User: What is the starting design, and how does it sit on its target?

Advisor: It is a 94-residue minibinder against Giardia ribosomal protein L14.

Target: MSYHRFVEAGRLVYLGDGPDKGKLAVIVDILSTAAVLIDGPTTGVKRQVVSLRWAMLTDQVINISEKPTTEQLKKEIEASPAIDTFMNSVWGKKIQQQRLRAKATFEDMGKIAKLRRERKMAMKRIAMSIK

Starting design: SEEMRQFRLANRANRYIQLLGRAKDPGLQREYKRRIRALIRRLNDEAIVILFQVLRRKPWLVRNPAILRILREAAGRSRSPDVKRAFRELVAAA

Co-folded model of the target and the binder:
């Protein structure tokens, strides 16, 4: 496929590494040949500089202002279908499935922890009743 | 492939154009201009059209006189009607 995904202001990216791994953000500015400024006010990513190696380019580009503030960018992202379009793609659906699996696993761990506490209290009551 | 090589060259030119647009140091500006011109000379007409289409969405870059001059030179060297049309659309959008 002949997709030309340029590194540019407005490009929606998926963070493959770093503290915000797994989240979406928008390139706000190019700072060097290896680093970009990103911001994701609607996706939980604070404005930060990242290595281009961390940023996986999506096919979505948002029409943004020059050097927008986070507030301006939030409005521009909300006015664009880019995130919704990406989340309905094959890649976006895989991300959603991964998030659902992670949530289910966490809830299962909570159930196991509850059952272990109930067992411990039951054993403690038995031990206390023995003279 | 040659298509992928042209894409990489165009994307690199795009990144230097954006860096030129933010650069304040005259020495850095001269170096970026040199690199941009060298990269654009290696682009085929299709890659130049794609580059112009990307820049069309960034009118603040096109309004920069140094950037506009480089893009105008590139369009002037090309005999492609598609390149000349893409350049006219880029200027009209700015």
């Amino acid at each position: 496929m002949s997709y030309h995904r340029f590194v540019e202001a407005g490009r929606l990216v998926y963070l493959g590494d770093g503290p915000d791994k797994g989240k979406l953000a928008v390139i706000v500015d190019i700072l060097s040949t290896a680093a970009v400024l990103i911001d994701g006010p609607t996706t939980g990513v604070k404005r930060q500089v990242v290595s281009l190696r961390w940023a996986m380019l999506t096919d979505q580009v948002i029409n943004i202002s020059e050097k927008p503030t986070t507030e301006q960018l939030k409005k521009e992202i909300e006015a664009s279908p880019a995130i919704d379009t990406f989340m309905n793609s094959v890649w976006g659906k895989k991300i959603q499935q991964q998030r659902l699996r992670a949530k289910a696993t966490f809830e299962d761990m909570g159930k196991i922890a509850k059952l272990r506490r109930e067992r411990k209290m039951a054993m403690k009551r038995i031990a206390m009743s023995i003279k | 492939s040659e298509e992928m090589r042209q894409f990489r060259l165009a994307n690199r030119a795009n990144r230097y154009i954006q860096l030129l647009g933010r650069a304040k140091d005259p020495g850095l500006q001269r170096e970026y201009k040199r690199r941009i011109r060298a990269l654009i000379r290696r682009l085929n007409d299709e890659a130049i059209v794609i580059l112009f289409q990307v820049l069309r969405r960034k009118p603040w870059l096109v309004r920069n006189p140094a950037i506009l001059r480089i893009l105008r030179e590139a369009a002037g060297r090309s005999r492609s009607p598609d390149v000349k049309r893409a350049f006219r659309e880029l200027v009209a959008a700015a």

The binder's first helix lies along the target's N-terminal loop and the strand around Ile30. Its third helix and following loop meet target Phe6, Glu8 and Ala9. All structures and changes in binding here are computed, with no measurement to confirm them. Each round mutates the binder and is compared with the current lead, initially this design.

User: What happens with Phe7 to Asn and Ile50 to Tyr?

Advisor: Both original residues touch target His4 and Phe6, and Phe7 also reaches Arg5. Predicted binding is unchanged, so the lead stays. Asn7 keeps only target His4, and Tyr50 only Phe6.

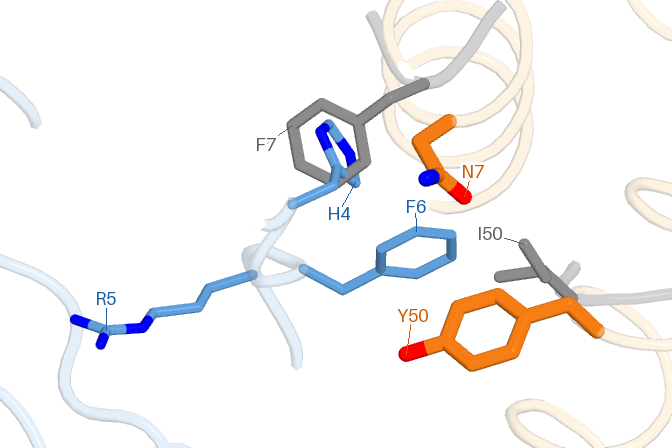
Phe7 to Asn and Ile50 to Tyr near target His4, Arg5 and Phe6, with old side chains gray, new ones orange and target residues blue. The close-ups each come from a single predicted structure, whose polar contacts are dashed; only those that persist from model to model count as bonds in the text.

User: Arg22 to Met and Arg57 to Met?

Advisor: These arginines form salt bridges with target Asp29 and Glu8, respectively. The variant ranks far worse. It has no reliable placement, plausibly because neutral methionine cannot pair with either acid.

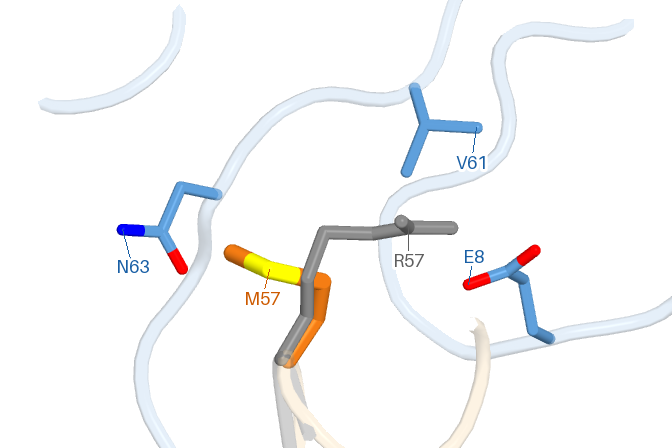
Arg57 to Met, overlaid on the earlier pose, near target Glu8.

User: Arg15 to Phe and Arg22 to Phe?

Advisor: Arg15 rests on target Val7, and Arg22 pairs with Asp29. The change is predicted to weaken binding. Phe15 adds target Ile30, Thr33 and Leu52, and Phe22 touches Leu31, but the extra packing may not repay the lost bridge.

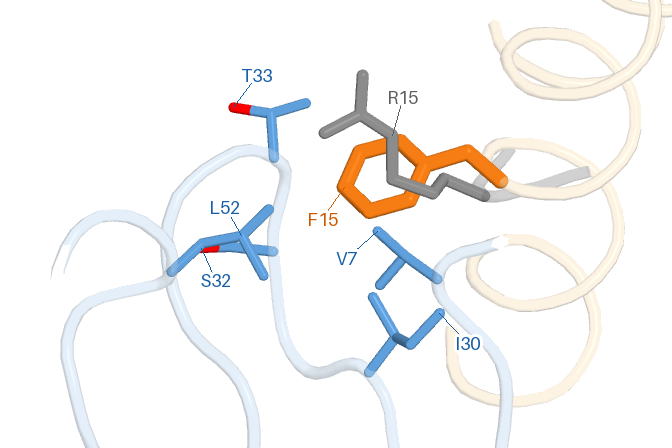
Arg15 to Phe near target Val7, Ile30, Thr33 and Leu52.

User: Phe7 to Ile and Lys58 to His?

Advisor: Phe7 covers target His4 to Phe6, while Lys58 bridges to Glu8 and hydrogen-bonds to Ala9's backbone. This is a much poorer predicted binder. Its pose is uncertain, leaving no contacts to explain why.

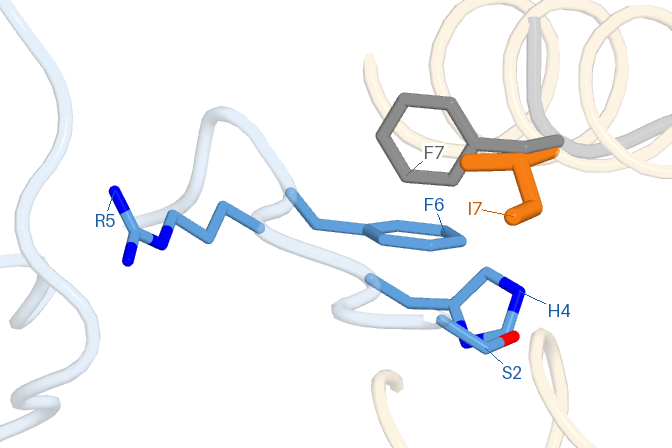
Phe7 to Ile, overlaid on the earlier pose, near target His4 and Phe6.

User: Leu19 to Val and Arg57 to Tyr?

Advisor: Leu19 lies against target Ile30, Leu31 and Ser32, and Arg57 pairs with Glu8. Predicted binding weakens sharply. The binder shifts, with Val19 losing steady contact and Tyr57 hydrogen-bonding to target Asp29. Both original residues may help fix the pose.

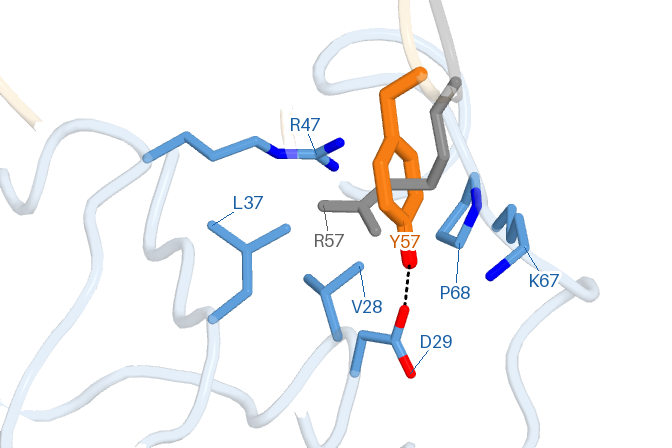
Arg57 to Tyr near target Asp29 and Lys67, with the old binder overlaid on the new pose.

User: Phe7 to Ala and Asn14 to Leu?

Advisor: Both originals touch target Phe6, and Asn14 hydrogen-bonds to Val7's backbone. The pair ranks far worse. No dependable pose emerges; lost packing at 7 or crowding at 14 could be responsible.

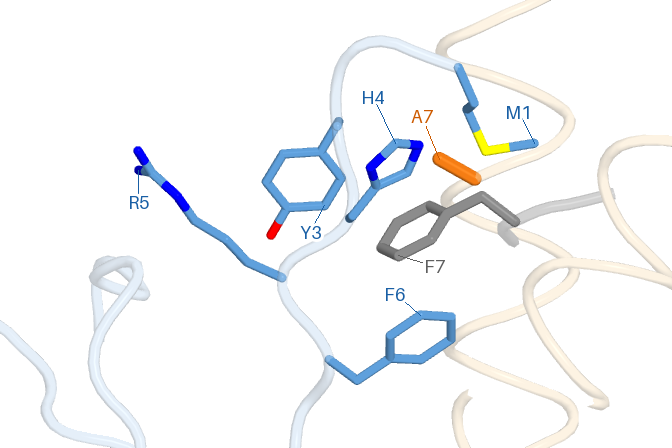
Phe7 to Ala near target His4, Arg5 and Phe6.

User: Phe7 to Leu and Tyr32 to His?

Advisor: Phe7 lies on target His4, Arg5 and Phe6, while Tyr32, in the second helix, makes no lasting contact. The result is a better predicted binder and becomes the current lead. Leu7 touches target Tyr3 and His4, and His32 stays off the interface. Leucine may fit this loop better, though its effect isn't isolated.

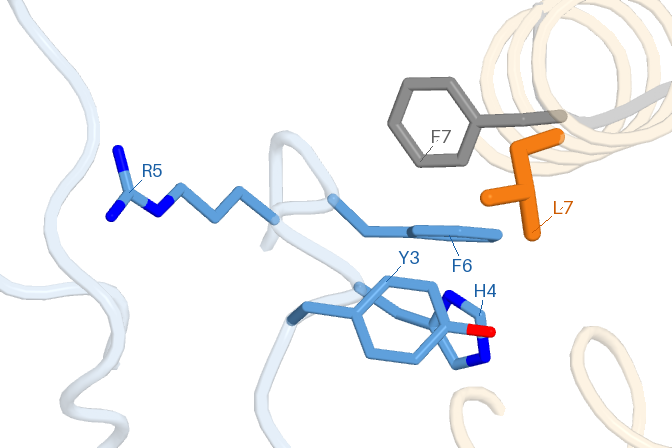
Phe7 to Leu near target Tyr3 and His4.

User: Arg15 to Ile and Lys58 to His?

Advisor: Arg15 touches target Val7 and hydrogen-bonds to Thr33's backbone; Lys58 holds Glu8 and Ala9. Together the mutations are predicted to strengthen binding, and both carry forward. Ile15 packs against target Val7, Ile30 and Thr33, a largely nonpolar patch that probably suits it. His58 hydrogen-bonds to Glu8, so histidine alone seems unlikely to explain the earlier setback with Ile7.

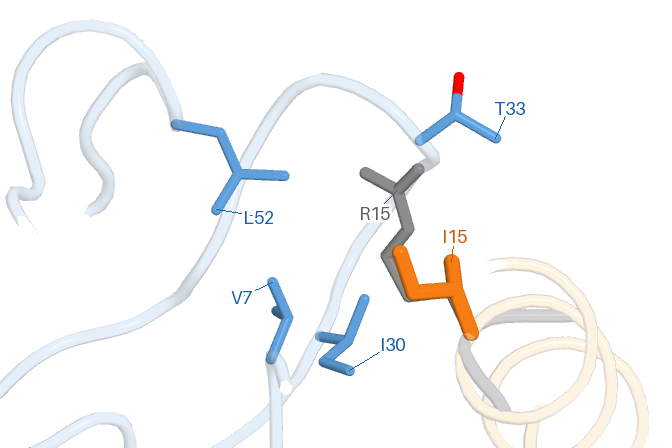
Arg15 to Ile near target Val7, Ile30 and Thr33.

User: Asn14 to Ala and Arg35 to Lys?

Advisor: Asn14 contacts target Phe6 and Val7's backbone, while Arg35 has no steady partner. This ranks better and takes over as the current lead. Ala14 keeps Phe6, and Lys35 remains unengaged. Binder Asn11 and Gln18 gain hydrogen bonds to the backbone of target Arg5 and Ala9, although Ile15 leaves Ile30. The smaller alanine may let the helix settle closer.

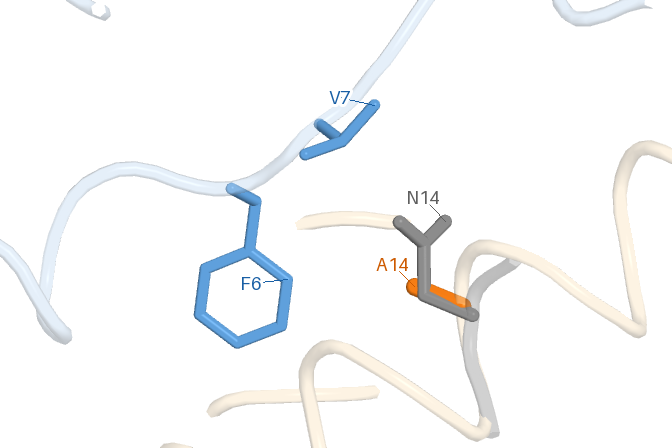
Asn14 to Ala near target Phe6 and Val7.

User: Arg8 to Glu and Tyr16 to Phe?

Advisor: Arg8 hydrogen-bonds to target Tyr3, and Tyr16 leans on Thr33. The ranking hardly moves, so the lead stands. Glu8 of the binder loses contact and Phe16 keeps Thr33, suggesting that the arginine and the hydroxyl are dispensable.

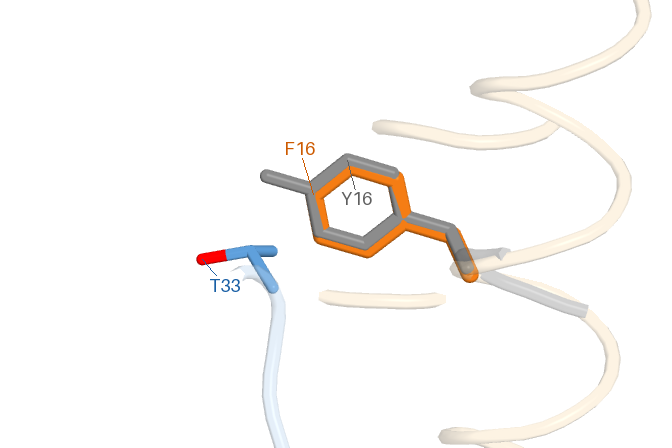
Tyr16 to Phe beside target Thr33.

User: Arg8 to Leu and Arg57 to Tyr?

Advisor: Arg8 meets target Tyr3. Arg57 bridges to Glu8 and touches Val61, close to the target's similarly charged Arg11. The variant is a far poorer predicted binder. Leu8 touches target His4, and Tyr57 touches Val61 and Asn63. Since position 8 just tolerated a change, the missing bridge is the likelier cause.

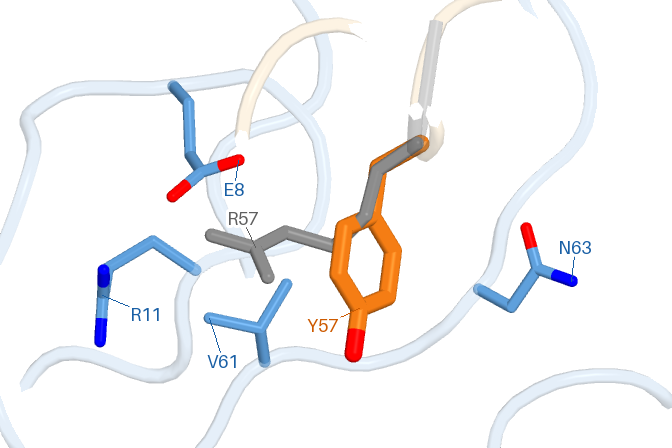
Arg57 to Tyr near target Glu8, Arg11, Val61 and Asn63.

User: Ala10 to Leu and Ile50 to Val?

Advisor: Both sit against target Phe6. The pair is predicted to weaken binding greatly. The replacements still touch that ring, but binder Ala14 loses it and Asn11 loses its bond to target Arg5. Bulkier Leu10 may push the loop away.

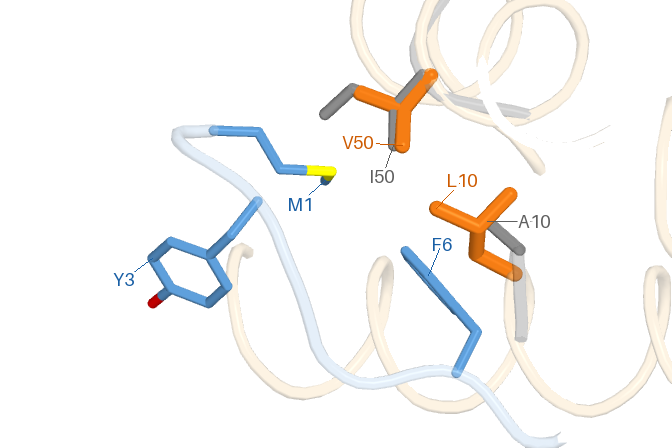
Ile50 to Val and Ala10 to Leu near target Phe6.

User: Ala10 to Trp and Arg22 to Leu?

Advisor: Ala10 touches target Phe6, while Arg22 engages Asp29 and Leu31. This ranks far worse, without a trustworthy pose. Crowding at Phe6 and the lost charge pair are both plausible causes.

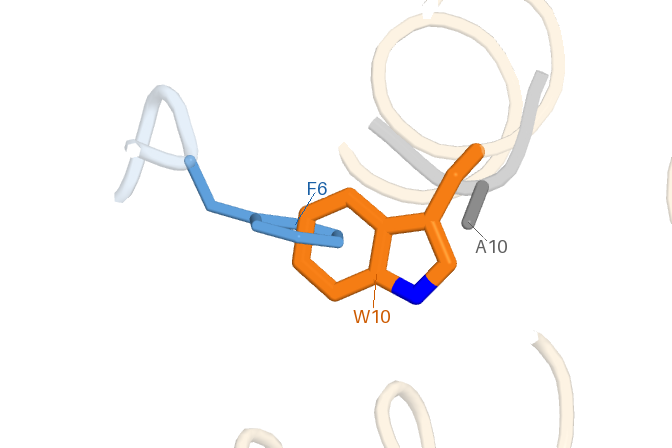
Ala10 to Trp, overlaid on the earlier pose, beside target Phe6.

User: Asn11 to Gln and Arg22 to Trp?

Advisor: Asn11 hydrogen-bonds to the backbone of target Arg5 and Val7, and Arg22 bridges to Asp29. Predicted binding weakens. Gln11 drops the Val7 bond, perhaps through its extra length. Trp22 hydrogen-bonds to target Asp29 and Ile30's backbone, but supplies no charge.

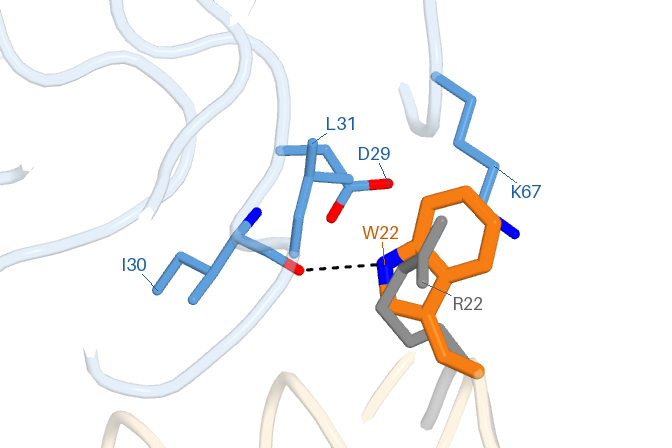
Arg22 to Trp near target Asp29, Ile30, Leu31 and Lys67.

User: Ala14 to Gly and Val54 to Ala?

Advisor: Both border target Phe6. The outcome is a poorer predicted binder. Ala54 keeps the ring, but Gly14 and binder Ala10 lose it. Trimming probably loosens the packing, and glycine can destabilize a helix.

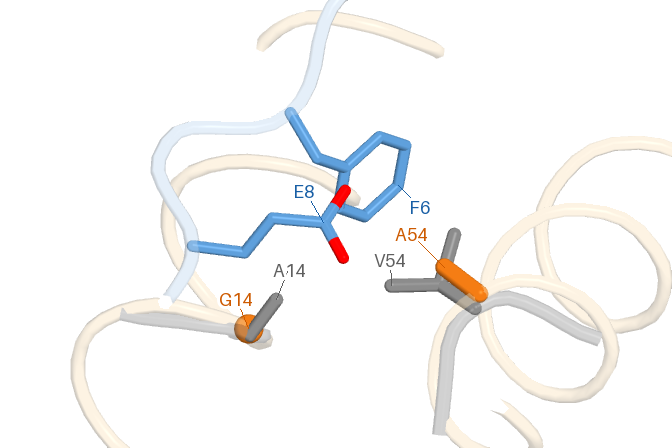
Val54 to Ala and Ala14 to Gly near target Phe6 and Glu8.

User: Met4 to Leu and Arg8 to Met?

Advisor: Both contact target Tyr3. The variant ranks about level, and the lead is kept. Neither replacement holds steady contact, so this edge seems to contribute little.

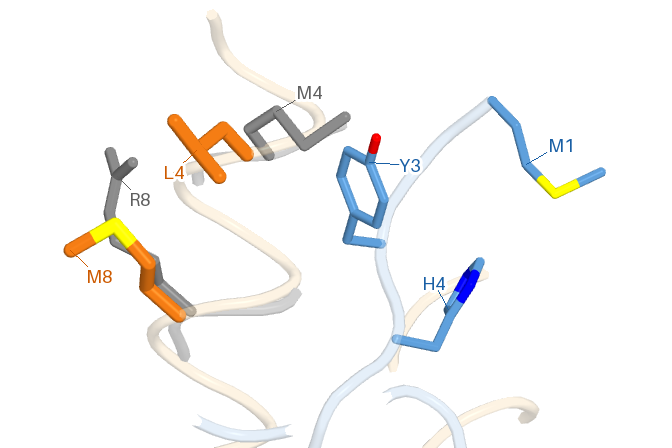
Met4 to Leu and Arg8 to Met near target Tyr3.

User: Leu19 to Trp and Arg57 to Ile?

Advisor: Leu19 covers target Ile30 to Ser32, and Arg57 pairs with Glu8. Binding is predicted to weaken severely. The placement is unresolved; tryptophan may be too large, and isoleucine cannot form the bridge.

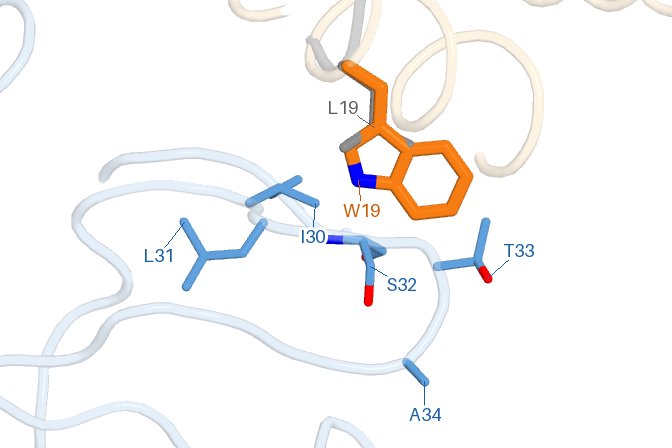
Leu19 to Trp, overlaid on the earlier pose, near target Ile30, Leu31 and Ser32.

User: Met4 to Val and Arg8 to Tyr?

Advisor: Met4 packs against target Tyr3, and Arg8 hydrogen-bonds to it. Predicted binding holds steady, leaving the lead in place. Both replacements touch Tyr3, with no apparent benefit.

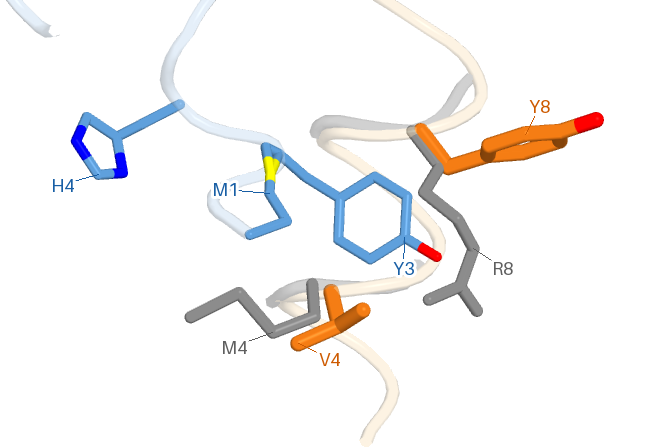
Met4 to Val and Arg8 to Tyr near target Tyr3.

User: Gln18 to Lys and Arg57 to Gln?

Advisor: Gln18 hydrogen-bonds to the backbone of target Val7 and Ala9, while Arg57 bridges to Glu8. The pair ranks far worse. Lys18 keeps only the Val7 bond, and Gln57 merely grazes the target. Either loss could matter.

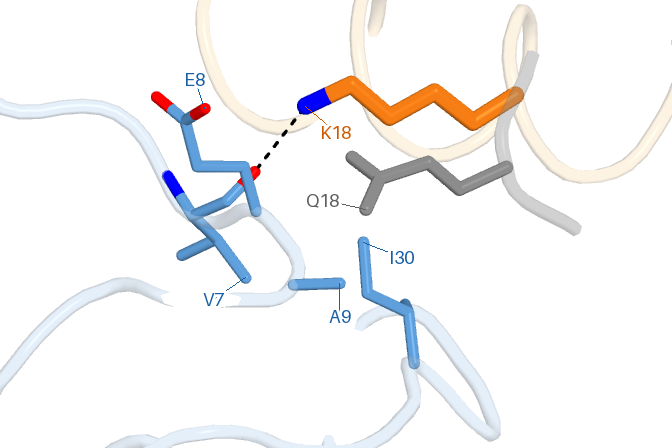
Gln18 to Lys near target Val7, Glu8, Ala9 and Ile30.

User: Which design is best overall?

Advisor: The current lead, carrying Leu7, Ala14, Ile15, His32, Lys35 and His58. It ranks far better than the start and has a confidently modelled interface.

Final design: SEEMRQLRLANRAAIYIQLLGRAKDPGLQREHKRKIRALIRRLNDEAIVILFQVLRRHPWLVRNPAILRILREAAGRSRSPDVKRAFRELVAAA

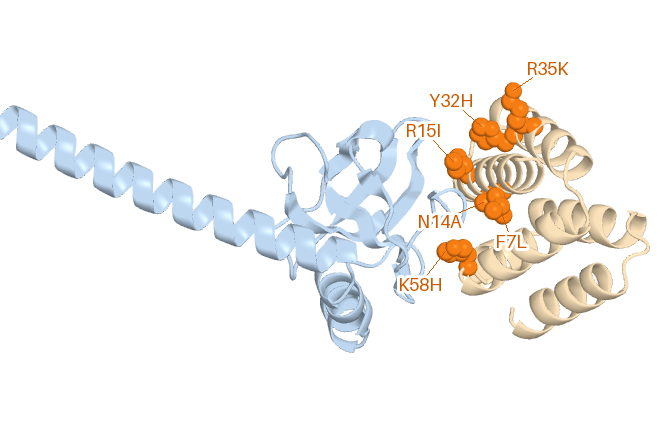
The final complex, with the target pale blue, the binder pale orange and side chains changed from the start as orange spheres.

User: What does this target want from a binder?

Advisor: Mutations come in pairs, so individual roles are inferred. The predictions favor Arg22 and Arg57 opposite target Asp29 and Glu8. Every variant replacing either ranks worse, even with added packing.

Around target Phe6, they favor small alanines at binder positions 10 and 14, alongside Ile50 and Val54. Binder Asn11 and Gln18 supply amides that hydrogen-bond to the loop's backbone, and His58 offers a polar partner for target Glu8. Medium-sized nonpolar side chains suit the remaining patches: Leu7 by target Tyr3 and His4, Ile15 by Val7, and Leu19 on Ile30 to Ser32.

Binder positions 4 and 8 look tolerant, and 16 accepts either Tyr or Phe. The predictions argue against neutralizing the two bridging arginines, adding bulk at 10, putting leucine or glycine at 14, or resizing Leu19.